Target, a MATH domain-containing protein from Spirurina (possibly a single domain of it): MALPGNCLRSNIFRDAALPEACWQLCLYPGGKRLENANNVSLFLKMSSTSPTREVRIKVEYRFYFLNDNDQALFSNVNVGEFHAKPPKGGHSWGLRNIPRQKVSAAMDYQF

Starting antibody Fv: VH: EVQLQQSGPELVKPGASVKISCKASGYSITFRAINWVKQSHGKSLEWIGDILALNGRISYNQKFKARATLTVDKSSSTAYMELRSLTSEDSAVYYCVKGDSPIVGYSGLDVWGTGTTVTVSS VL: DIVMTQSPASLAVSLGQRATISCRASKSLNEGYNIQLHWYQQKPGQPPKLLIYLVSKLESGVPVRFSGSGSGTDFTLNIHPVEEEDVATYYCQHSDFYTSTFGSGTKLEIK

Folding the sequences together gives this model.
Amino acid sequence: MALPGNCLRSNIFRDAALPEACWQLCLYPGGKRLENANNVSLFLKMSSTSPTREVRIKVEYRFYFLNDNDQALFSNVNVGEFHAKPPKGGHSWGLRNIPRQKVSAAMDYQF
Amino acid sequence: EVQLQQSGPELVKPGASVKISCKASGYSITFRAINWVKQSHGKSLEWIGDILALNGRISYNQKFKARATLTVDKSSSTAYMELRSLTSEDSAVYYCVKGDSPIVGYSGLDVWGTGTTVTVSS
Amino acid sequence: DIVMTQSPASLAVSLGQRATISCRASKSLNEGYNIQLHWYQQKPGQPPKLLIYLVSKLESGVPVRFSGSGSGTDFTLNIHPVEEEDVATYYCQHSDFYTSTFGSGTKLEIK
């Protein structure tokens, strides 16, 4: 049973079109915070690949929520402005209150 | 049941090309990368590259990048690998492999295809 | 690229005893929560099969006599007790978003 704030992380991934940024999905099966505890939270996190370089970019991203056969049950599209300011960690956008279901998720994005 | 069915064995001459197909069933090919792996007889596994149909991302092992082309046809759930300028060193079994890639991590190569034997003969 | 070094290249173990297979990465694989280190079994005449993923998690249908451990650069696959059906070659693998590398393999035989 996952507690609020416990997260499962994807591999870090990059896009050659924006080499100064790296990305990670963060899934909170018990919600990100106490008020989200009855739900799942999912966030896309951006970080700078440089210890000093500030990165700011606007991204359209789509979360896909999949069944056990990898078929999309539903999706959610958002536009987020990501702003990484070293030395702080990354910057995240996402959904705090996804109804608890036994699904996996995937993501697509555009700059 | 998840399956990856590959095209049959190929016998080709040096300098030719081969294009191997890999048809996926039992899951949606869109959301999991298809990997390609070479195994020469008596030798270890070599990763060739992968392709993710969702967004078209392709990664290649640099050893193969100049000679390999990965493609996918989402409508037929079929991935392809073309390998060009074949030599006897390319004689091997080639596998397509489904990555099990849940949202939170890359969890390995969970379903292996049937394998395609390529023999390059002079 | 990360180089994966397996040892030993082959080993012979008596039935019922413990087999220990090592995999060493050329640099630390620790990236926060998930370590992308996996183990595969290939029996003669068959495709490889995923055995253990994320260092220590057993793939569905894999007997509990298989176990994985490790962190940083050093990882271990254990088989205890060894059974006749375990005659195979075992490979470790590291993957990230862009690349994947297999170890050279360890051939297990019964004494």
């Amino acid at each position: 049973m996952a507690l609020p704030g416990n997260c499962l992380r994807s591999n870090i991934f990059r896009d050659a079109a924006l080499p100064e940024a790296c990305w990670q999905l963060c899934l909170y099966p018990g919600g990100k915070r106490l008020e989200n505890a009855n739900n799942v939270s999912l966030f896309l996190k951006m970080s700078s690949t440089s210890p000093t370089r500030e990165v700011r970019i606007k991204v359209e991203y789509r979360f896909y929520f999949l069944n056990d056969n990898d078929q999309a049950l539903f999706s959610n599209v958002n536009v987020g402005e990501f702003h990484a300011k070293p030395p702080k960690g990354g910057h995240s956008w996402g959904l705090r209150n996804i109804p608890r279901q036994k699904v996996s998720a995937a993501m697509d994005y555009q700059f | 049941e998840v399956q990856l069915q590959q095209s049959g064995p190929e016998l080709v001459k040096p300098g030719a090309s081969v294009k191997i197909s890999c048809k996926a069933s039992g899951y949606s090919i869109t959301f999991r990368a298809i990997n390609w792996v070479k195994q020469s007889h008596g030798k270890s596994l070599e990763w060739i590259g992968d392709i993710l149909a969702l967004n078209g991302r392709i990664s290649y092992n640099q050893k193969f990048k100049a000679r390999a082309t990965l493609t996918v046809d989402k409508s037929s759930s079929t991935a392809y690998m073309e390998l060009r300028s074949l030599t006897s060193e390319d004689s091997a079994v080639y596998y397509c492999v489904k990555g099990d890639s849940p949202i939170v991590g890359y969890s390995g190569l969970d379903v292996w295809g049937t394998g395609t034997t390529v023999t390059v003969s002079s | 690229d990360i180089v994966m070094t397996q040892s030993p290249a082959s080993l012979a173990v008596s039935l019922g005893q413990r087999a220990t297979i090592s995999c060493r990465a050329s640099k630390s694989l620790n990236e926060g929560y998930n370590i992308q280190l996996h183990w595969y079994q290939q029996k003669p005449g068959q495709p490889p099969k995923l055995l253990i993923y994320l260092v220590s998690k057993l793939e569905s249908g894999v007997p509990v006599r298989f176990s994985g451990s490790g962190s940083g650069t050093d990882f271990t696959l254990n088989i205890h007790p060894v059974e006749e059906e375990d005659v195979a070659t075992y490979y470790c693998q590291h993957s990230d978003f862009y690349t994947s590398t297999f170890g050279s393999g360890t051939k297990l035989e019964i004494k």

The site combines strand residues (Q24, L25, L27, Y64, L66 and S104 to D108) with loop residues (L8 to R14, N69 to A72 and V103). Binder residues carry a VH or VL prefix, and target residues carry none. Numbering runs sequentially along each chain and follows no antibody scheme. All structures and outcomes here come from computation, and none has been measured in an experiment.

## Mutant 1: VL G32E

This substitution replaces a glycine in CDR-L1 with glutamate. The starting Fv has no reliable docked position, so the glycine has no assignable contacts.

The mutant is expected to be a much stronger binder and becomes the parent sequence. It now docks, yet VL E32 only grazes N11, too little to explain the gain. Replacing a flexible glycine may steady the loop.

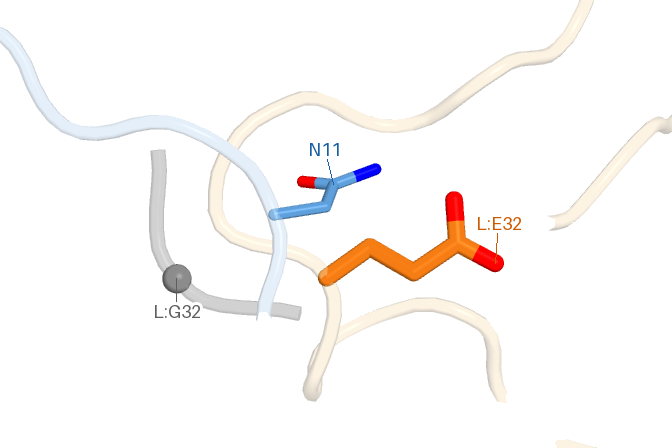
VL G32E near N11, with the old binder laid onto the new pose; the old side chain is gray, the new one orange and the target blue. In every panel, a dashed line is a polar contact in that particular model; a bond that most other predictions lack is treated as absent in the text.

## Mutant 2: VH V104G

VH V104, in CDR-H3, rests against L25 and A106. Glycine removes its side chain.

A far weaker binder is expected, and the parent sequence stays. The model no longer places the Fv with confidence. Valine probably fills a hydrophobic space that glycine leaves empty, and the loop may also become more mobile.

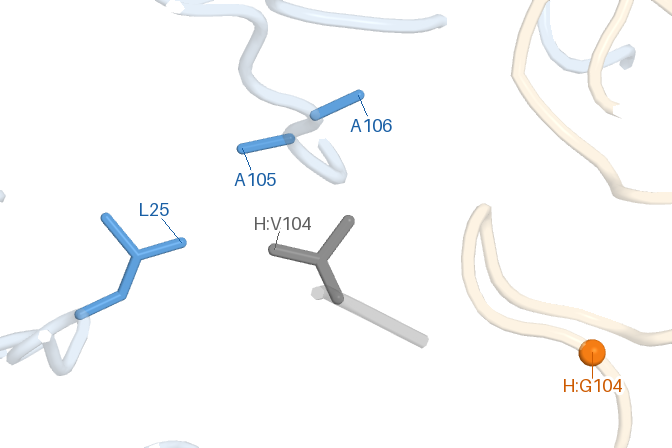
VH V104G laid onto the parent pose, with L25, A105 and A106.

## Mutant 3: VH Y27A, G99Q, D100G and VL F97Y

VH Y27 in CDR-H1 brushes N69 and D70, while VH G99 and VH D100 in CDR-H3 make no lasting target contact. VL F97 in CDR-L3 packs against F13.

Together the substitutions are expected to give a stronger binder, and all four enter the parent sequence. VL Y97 keeps F13, adds packing with N11 and I12, and hydrogen-bonds to the N11 backbone. VH A27 settles against N69, while VH Q99 and VH G100 stay off the target. Elsewhere, VH R32 gains a hydrogen bond to S104, VH I103 trades L25 for L27, and VH S28 loses Q71. The tyrosine hydroxyl is a plausible contributor, but no substitution is tested alone.

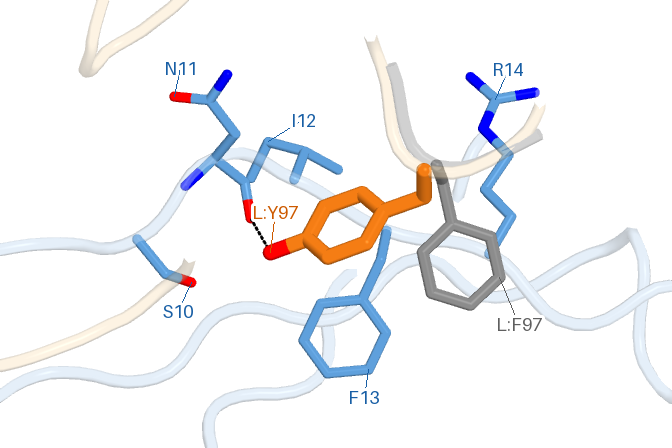
VL F97Y beside the target loop from S10 to R14.

## Mutant 4: VH Y106E

VH Y106, in CDR-H3, makes only glancing contact with N11. Glutamate exchanges its ring for a negative charge.

Expected binding is about the same, so the parent sequence keeps tyrosine. VH E106 has no stable target contact. VH P102 picks up A106, VH I103 returns from L27 to L25, and VH R32 loses its bond to S104. The ring appears to contribute little.

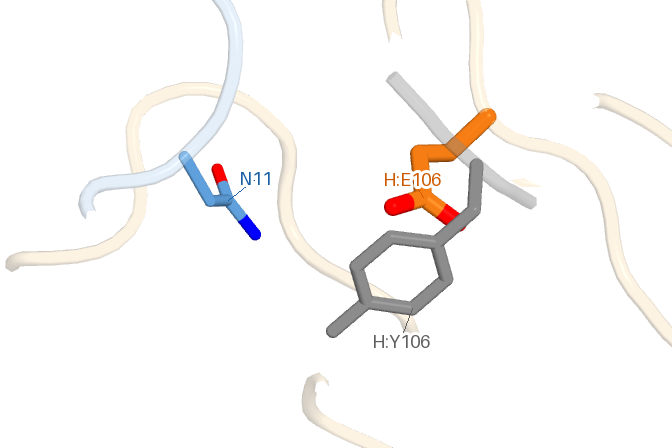
VH Y106E near N11.

## Mutant 5: VL N34D

VL N34, in CDR-L1, hydrogen-bonds to the R9 backbone and to N11, using its own backbone as well as its side chain. Aspartate is similar in shape but charged.

This mutant is expected to bind far more weakly and is dropped. No dependable pose emerges. Asparagine can donate hydrogen bonds through its side-chain amide, whereas aspartate can only accept them, so the likely cost is a lost donor and a poorly accommodated charge.

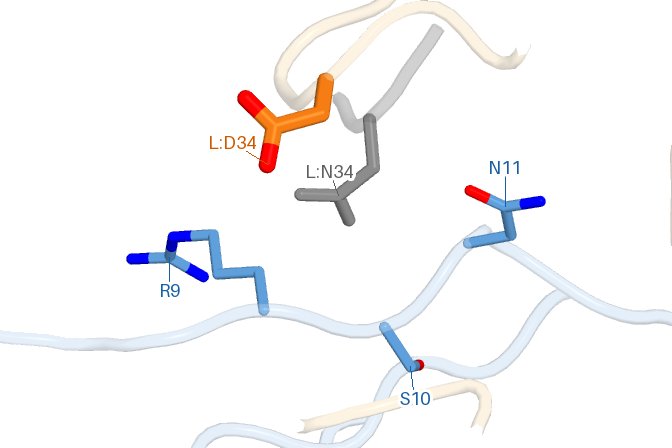
VL N34D with R9, S10 and N11.

## Mutant 6: VL Y33L

VL Y33, also in CDR-L1, lies against R9, I12 and Q24, and its backbone hydrogen-bonds to N11.

Leucine is expected to make a weaker binder, and tyrosine stays. VL L33 retains R9 and the backbone bond but loses I12 and Q24. VL Y97 also loses I12, and VH R57 loses a hydrogen bond to Y109. The shorter side chain probably cannot span the surface that the ring covers.

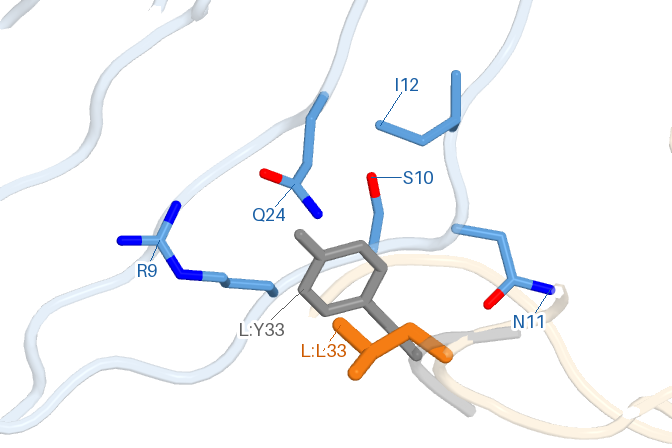
VL Y33L with R9, N11, I12 and Q24.

## Mutant 7: VH A27Y, S28N and VL E31D, E32G

In CDR-H1, VH A27 packs against N69, and VH S28 pairs backbone to backbone with N69 while touching D70. In CDR-L1, VL E31 has no persistent contact and VL E32 skims N11.

The expectation is a much weaker binder, so none of these is kept. The docking becomes uncertain. Restoring the starting glycine at VL 32 may undo the gain of mutant 1, although the other substitutions could share the responsibility.

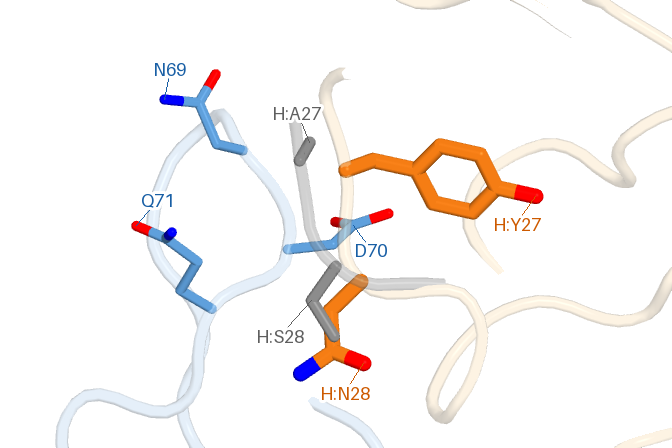
VH S28N and A27Y beside N69, D70 and Q71.

## Mutant 8: VH G26Y, L54W, V104Y and VL E32N

VH G26 lightly touches N69, as VL E32 does N11. VH L54 in CDR-H2 packs against Y64 and D108, and VH V104 now sits among L8, L25 and L27.

The combination is expected to be a far weaker binder, leaving the parent sequence unchanged. No trustworthy pose results. The large rings may crowd surfaces that suit smaller residues, particularly the leucine cluster, but that effect cannot be separated from the loss of VL E32.

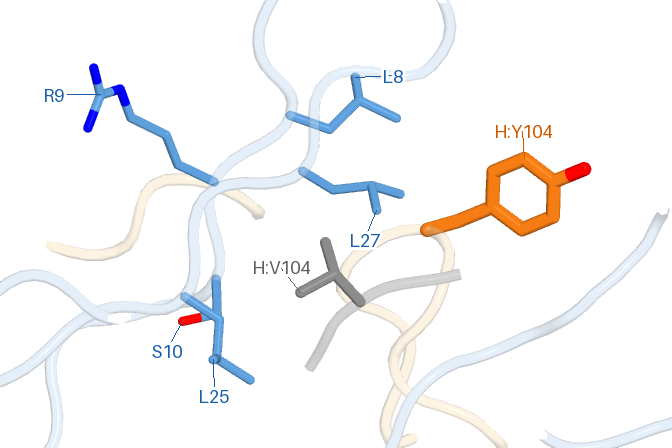
VH V104Y laid onto the parent pose, with L8, R9, L25 and L27.

## Mutant 9: VH I103S

VH I103, in CDR-H3, contacts L27 and forms a backbone-to-backbone hydrogen bond with A105.

With serine, the Fv is expected to be neither a stronger nor a weaker binder, and isoleucine is retained. VH S103 gives up L27 but preserves the bond to A105, while VH R57 loses its bond to Y109. The backbone seems to matter more here than the side chain.

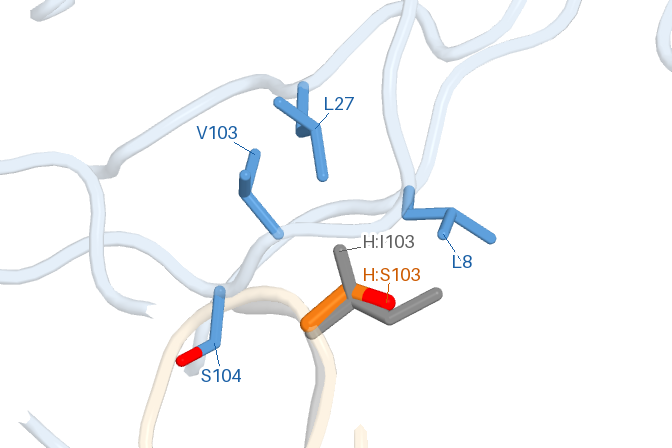
VH I103S with L8, L27, V103 and S104.

## Mutant 10: VH P102L

VH P102, in CDR-H3, has only marginal contact with S104.

The leucine version is expected to be a stronger binder and becomes the parent sequence. VH L102 hardly touches S104 either, but neighbouring VH I103 gains packing with L8. The benefit is probably indirect: without the proline ring constraining its backbone, the loop may seat better.

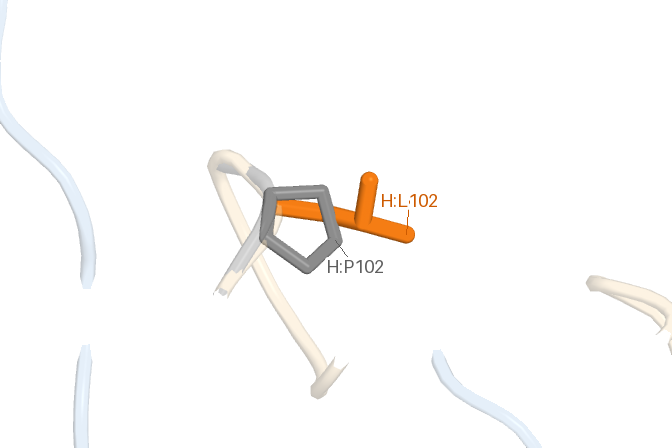
VH P102L, with no target residue close enough to be drawn.

## Mutant 11: VH S28L, L54S, I103L and VL Y33L

VH S28 holds N69 and D70, and VH L54 covers Y64 and D108. VH I103 contacts L8 and L27 and bonds to the A105 backbone. VL Y33 spans R9, I12 and Q24 and bonds to N11.

A much weaker binder is expected, and the set is discarded. VH L28 keeps the serine's contacts and adds Q71, but VH S54 leaves the target, VH L103 retains only L27, and VL L33 again loses I12 and Q24. VH V104 gains R9 and S10, while hydrogen bonds from VH R32 to S104 and VH N55 to D108 disappear. The losses probably accumulate, and only VL Y33L has been tested separately.

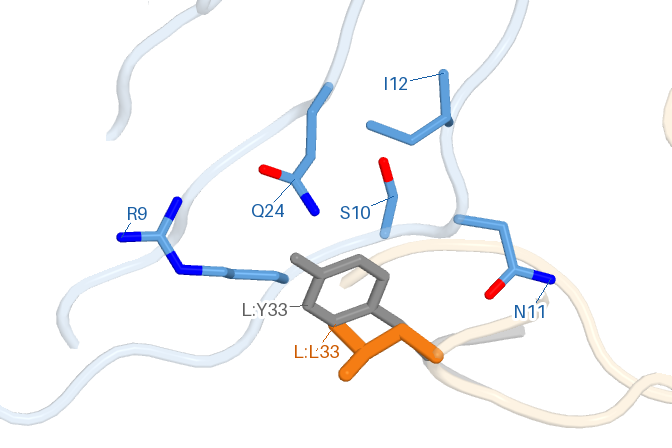
VL Y33L with R9, N11, I12 and Q24.

## Mutant 12: VH F31P

VH F31, in CDR-H1, nestles among Y64, L66, A72 and A106.

Proline is expected to yield a far weaker binder and is not carried forward. The pose shifts, and VH P31 contacts only L66 and D70. VH S28 loses N69 and D70, and VL N34 loses a hydrogen bond to N11. The phenyl ring likely anchors this hydrophobic patch, though proline may also distort the loop.

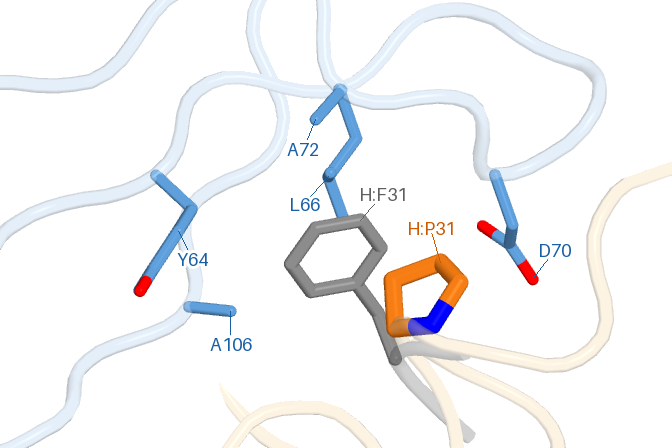
VH F31P with Y64, L66, D70, A72 and A106.

## Mutant 13: VH A27L, L54Y, N55W and VL N34L

VH A27 touches N69, and VH L54 lies against Y64 and D108. VH N55 in CDR-H2 packs against D108 and hydrogen-bonds to it, while VL N34 bonds to R9 and N11.

This mutant is expected to be a much weaker binder, so the parent sequence stands. Its placement on the target is unresolved. Replacing both asparagines with hydrophobic residues plausibly strips polar contacts from both chains, but the individual effects are unknown.

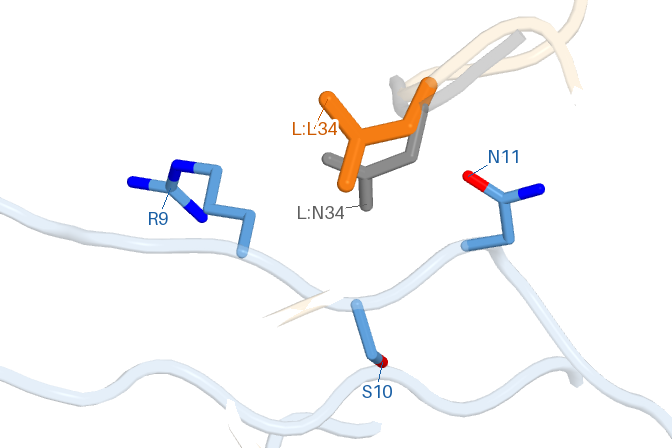
VL N34L laid onto the parent pose, with R9, S10 and N11.

## Mutant 14: VH N55F

Here only VH N55, the hydrogen-bonding partner of D108, changes, becoming phenylalanine.

The result is expected to be a far weaker binder, and asparagine remains. VH F55 merely brushes M107 and D108. VH I103 also loses L8, and VL N34 loses a hydrogen bond to N11. A phenyl ring cannot donate a hydrogen bond to the carboxylate, which probably accounts for part of the decline.

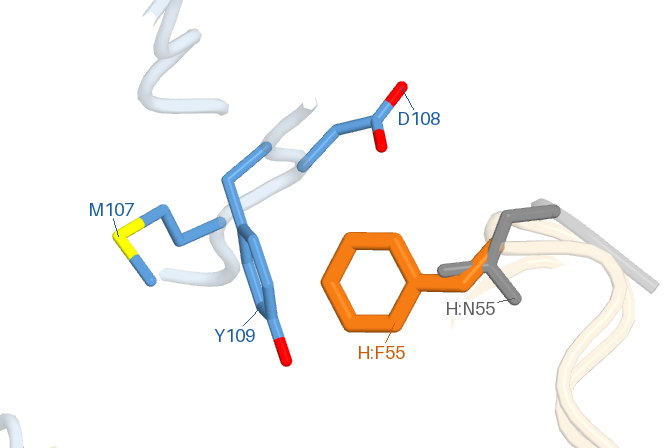
VH N55F with M107, D108 and Y109.

## The resulting design

The best design is mutant 10, carrying VH Y27A, G99Q, D100G and P102L with VL G32E and F97Y. It has a confidently modelled interface and is expected to be a much stronger binder than the starting Fv.

Final sequence: VH: EVQLQQSGPELVKPGASVKISCKASGASITFRAINWVKQSHGKSLEWIGDILALNGRISYNQKFKARATLTVDKSSSTAYMELRSLTSEDSAVYYCVKQGSLIVGYSGLDVWGTGTTVTVSS VL: DIVMTQSPASLAVSLGQRATISCRASKSLNEEYNIQLHWYQQKPGQPPKLLIYLVSKLESGVPVRFSGSGSGTDFTLNIHPVEEEDVATYYCQHSDYYTSTFGSGTKLEIK

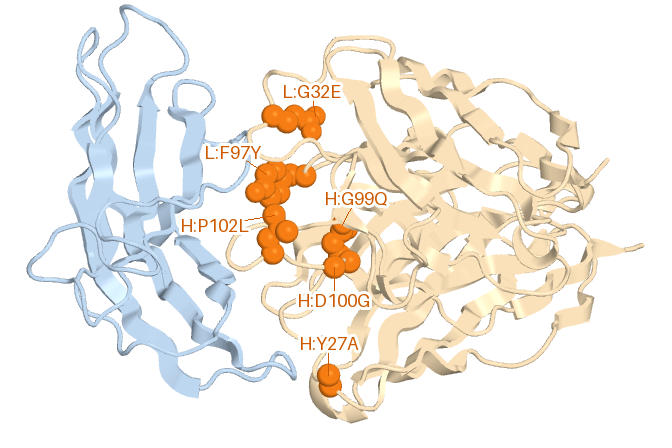
The final complex, with the target pale blue, the binder pale orange and side chains that differ from the start as orange spheres.

## What this target wants

The predictions favor hydrophobic anchors on the target's strands: an aromatic ring at VH F31 against Y64, L66, A72 and A106, and a compact branched side chain at VH V104 among L8, L25 and L27. VH L54 covers Y64, though it is never varied alone.

Polar groups call for matching partners. The models favor asparagine at VL 34 for R9 and N11, and at VH 55 for D108. Tyrosines VL Y33, Y97 and Y98 line the loop from R9 to R14. VH R32 forms a salt bridge with D70 and a hydrogen bond to S104, while the backbones of VH S28 and VH I103 pair with N69 and A105.

Glutamate over glycine at VL 32 and leucine over proline at VH 102 are also favored, perhaps through loop shape. Serine at VH 103 and glutamate at VH 106 are tolerated. The predictions argue against glycine at VH 104, proline at VH 31, leucine at VL 33, aspartate at VL 34 and phenylalanine at VH 55.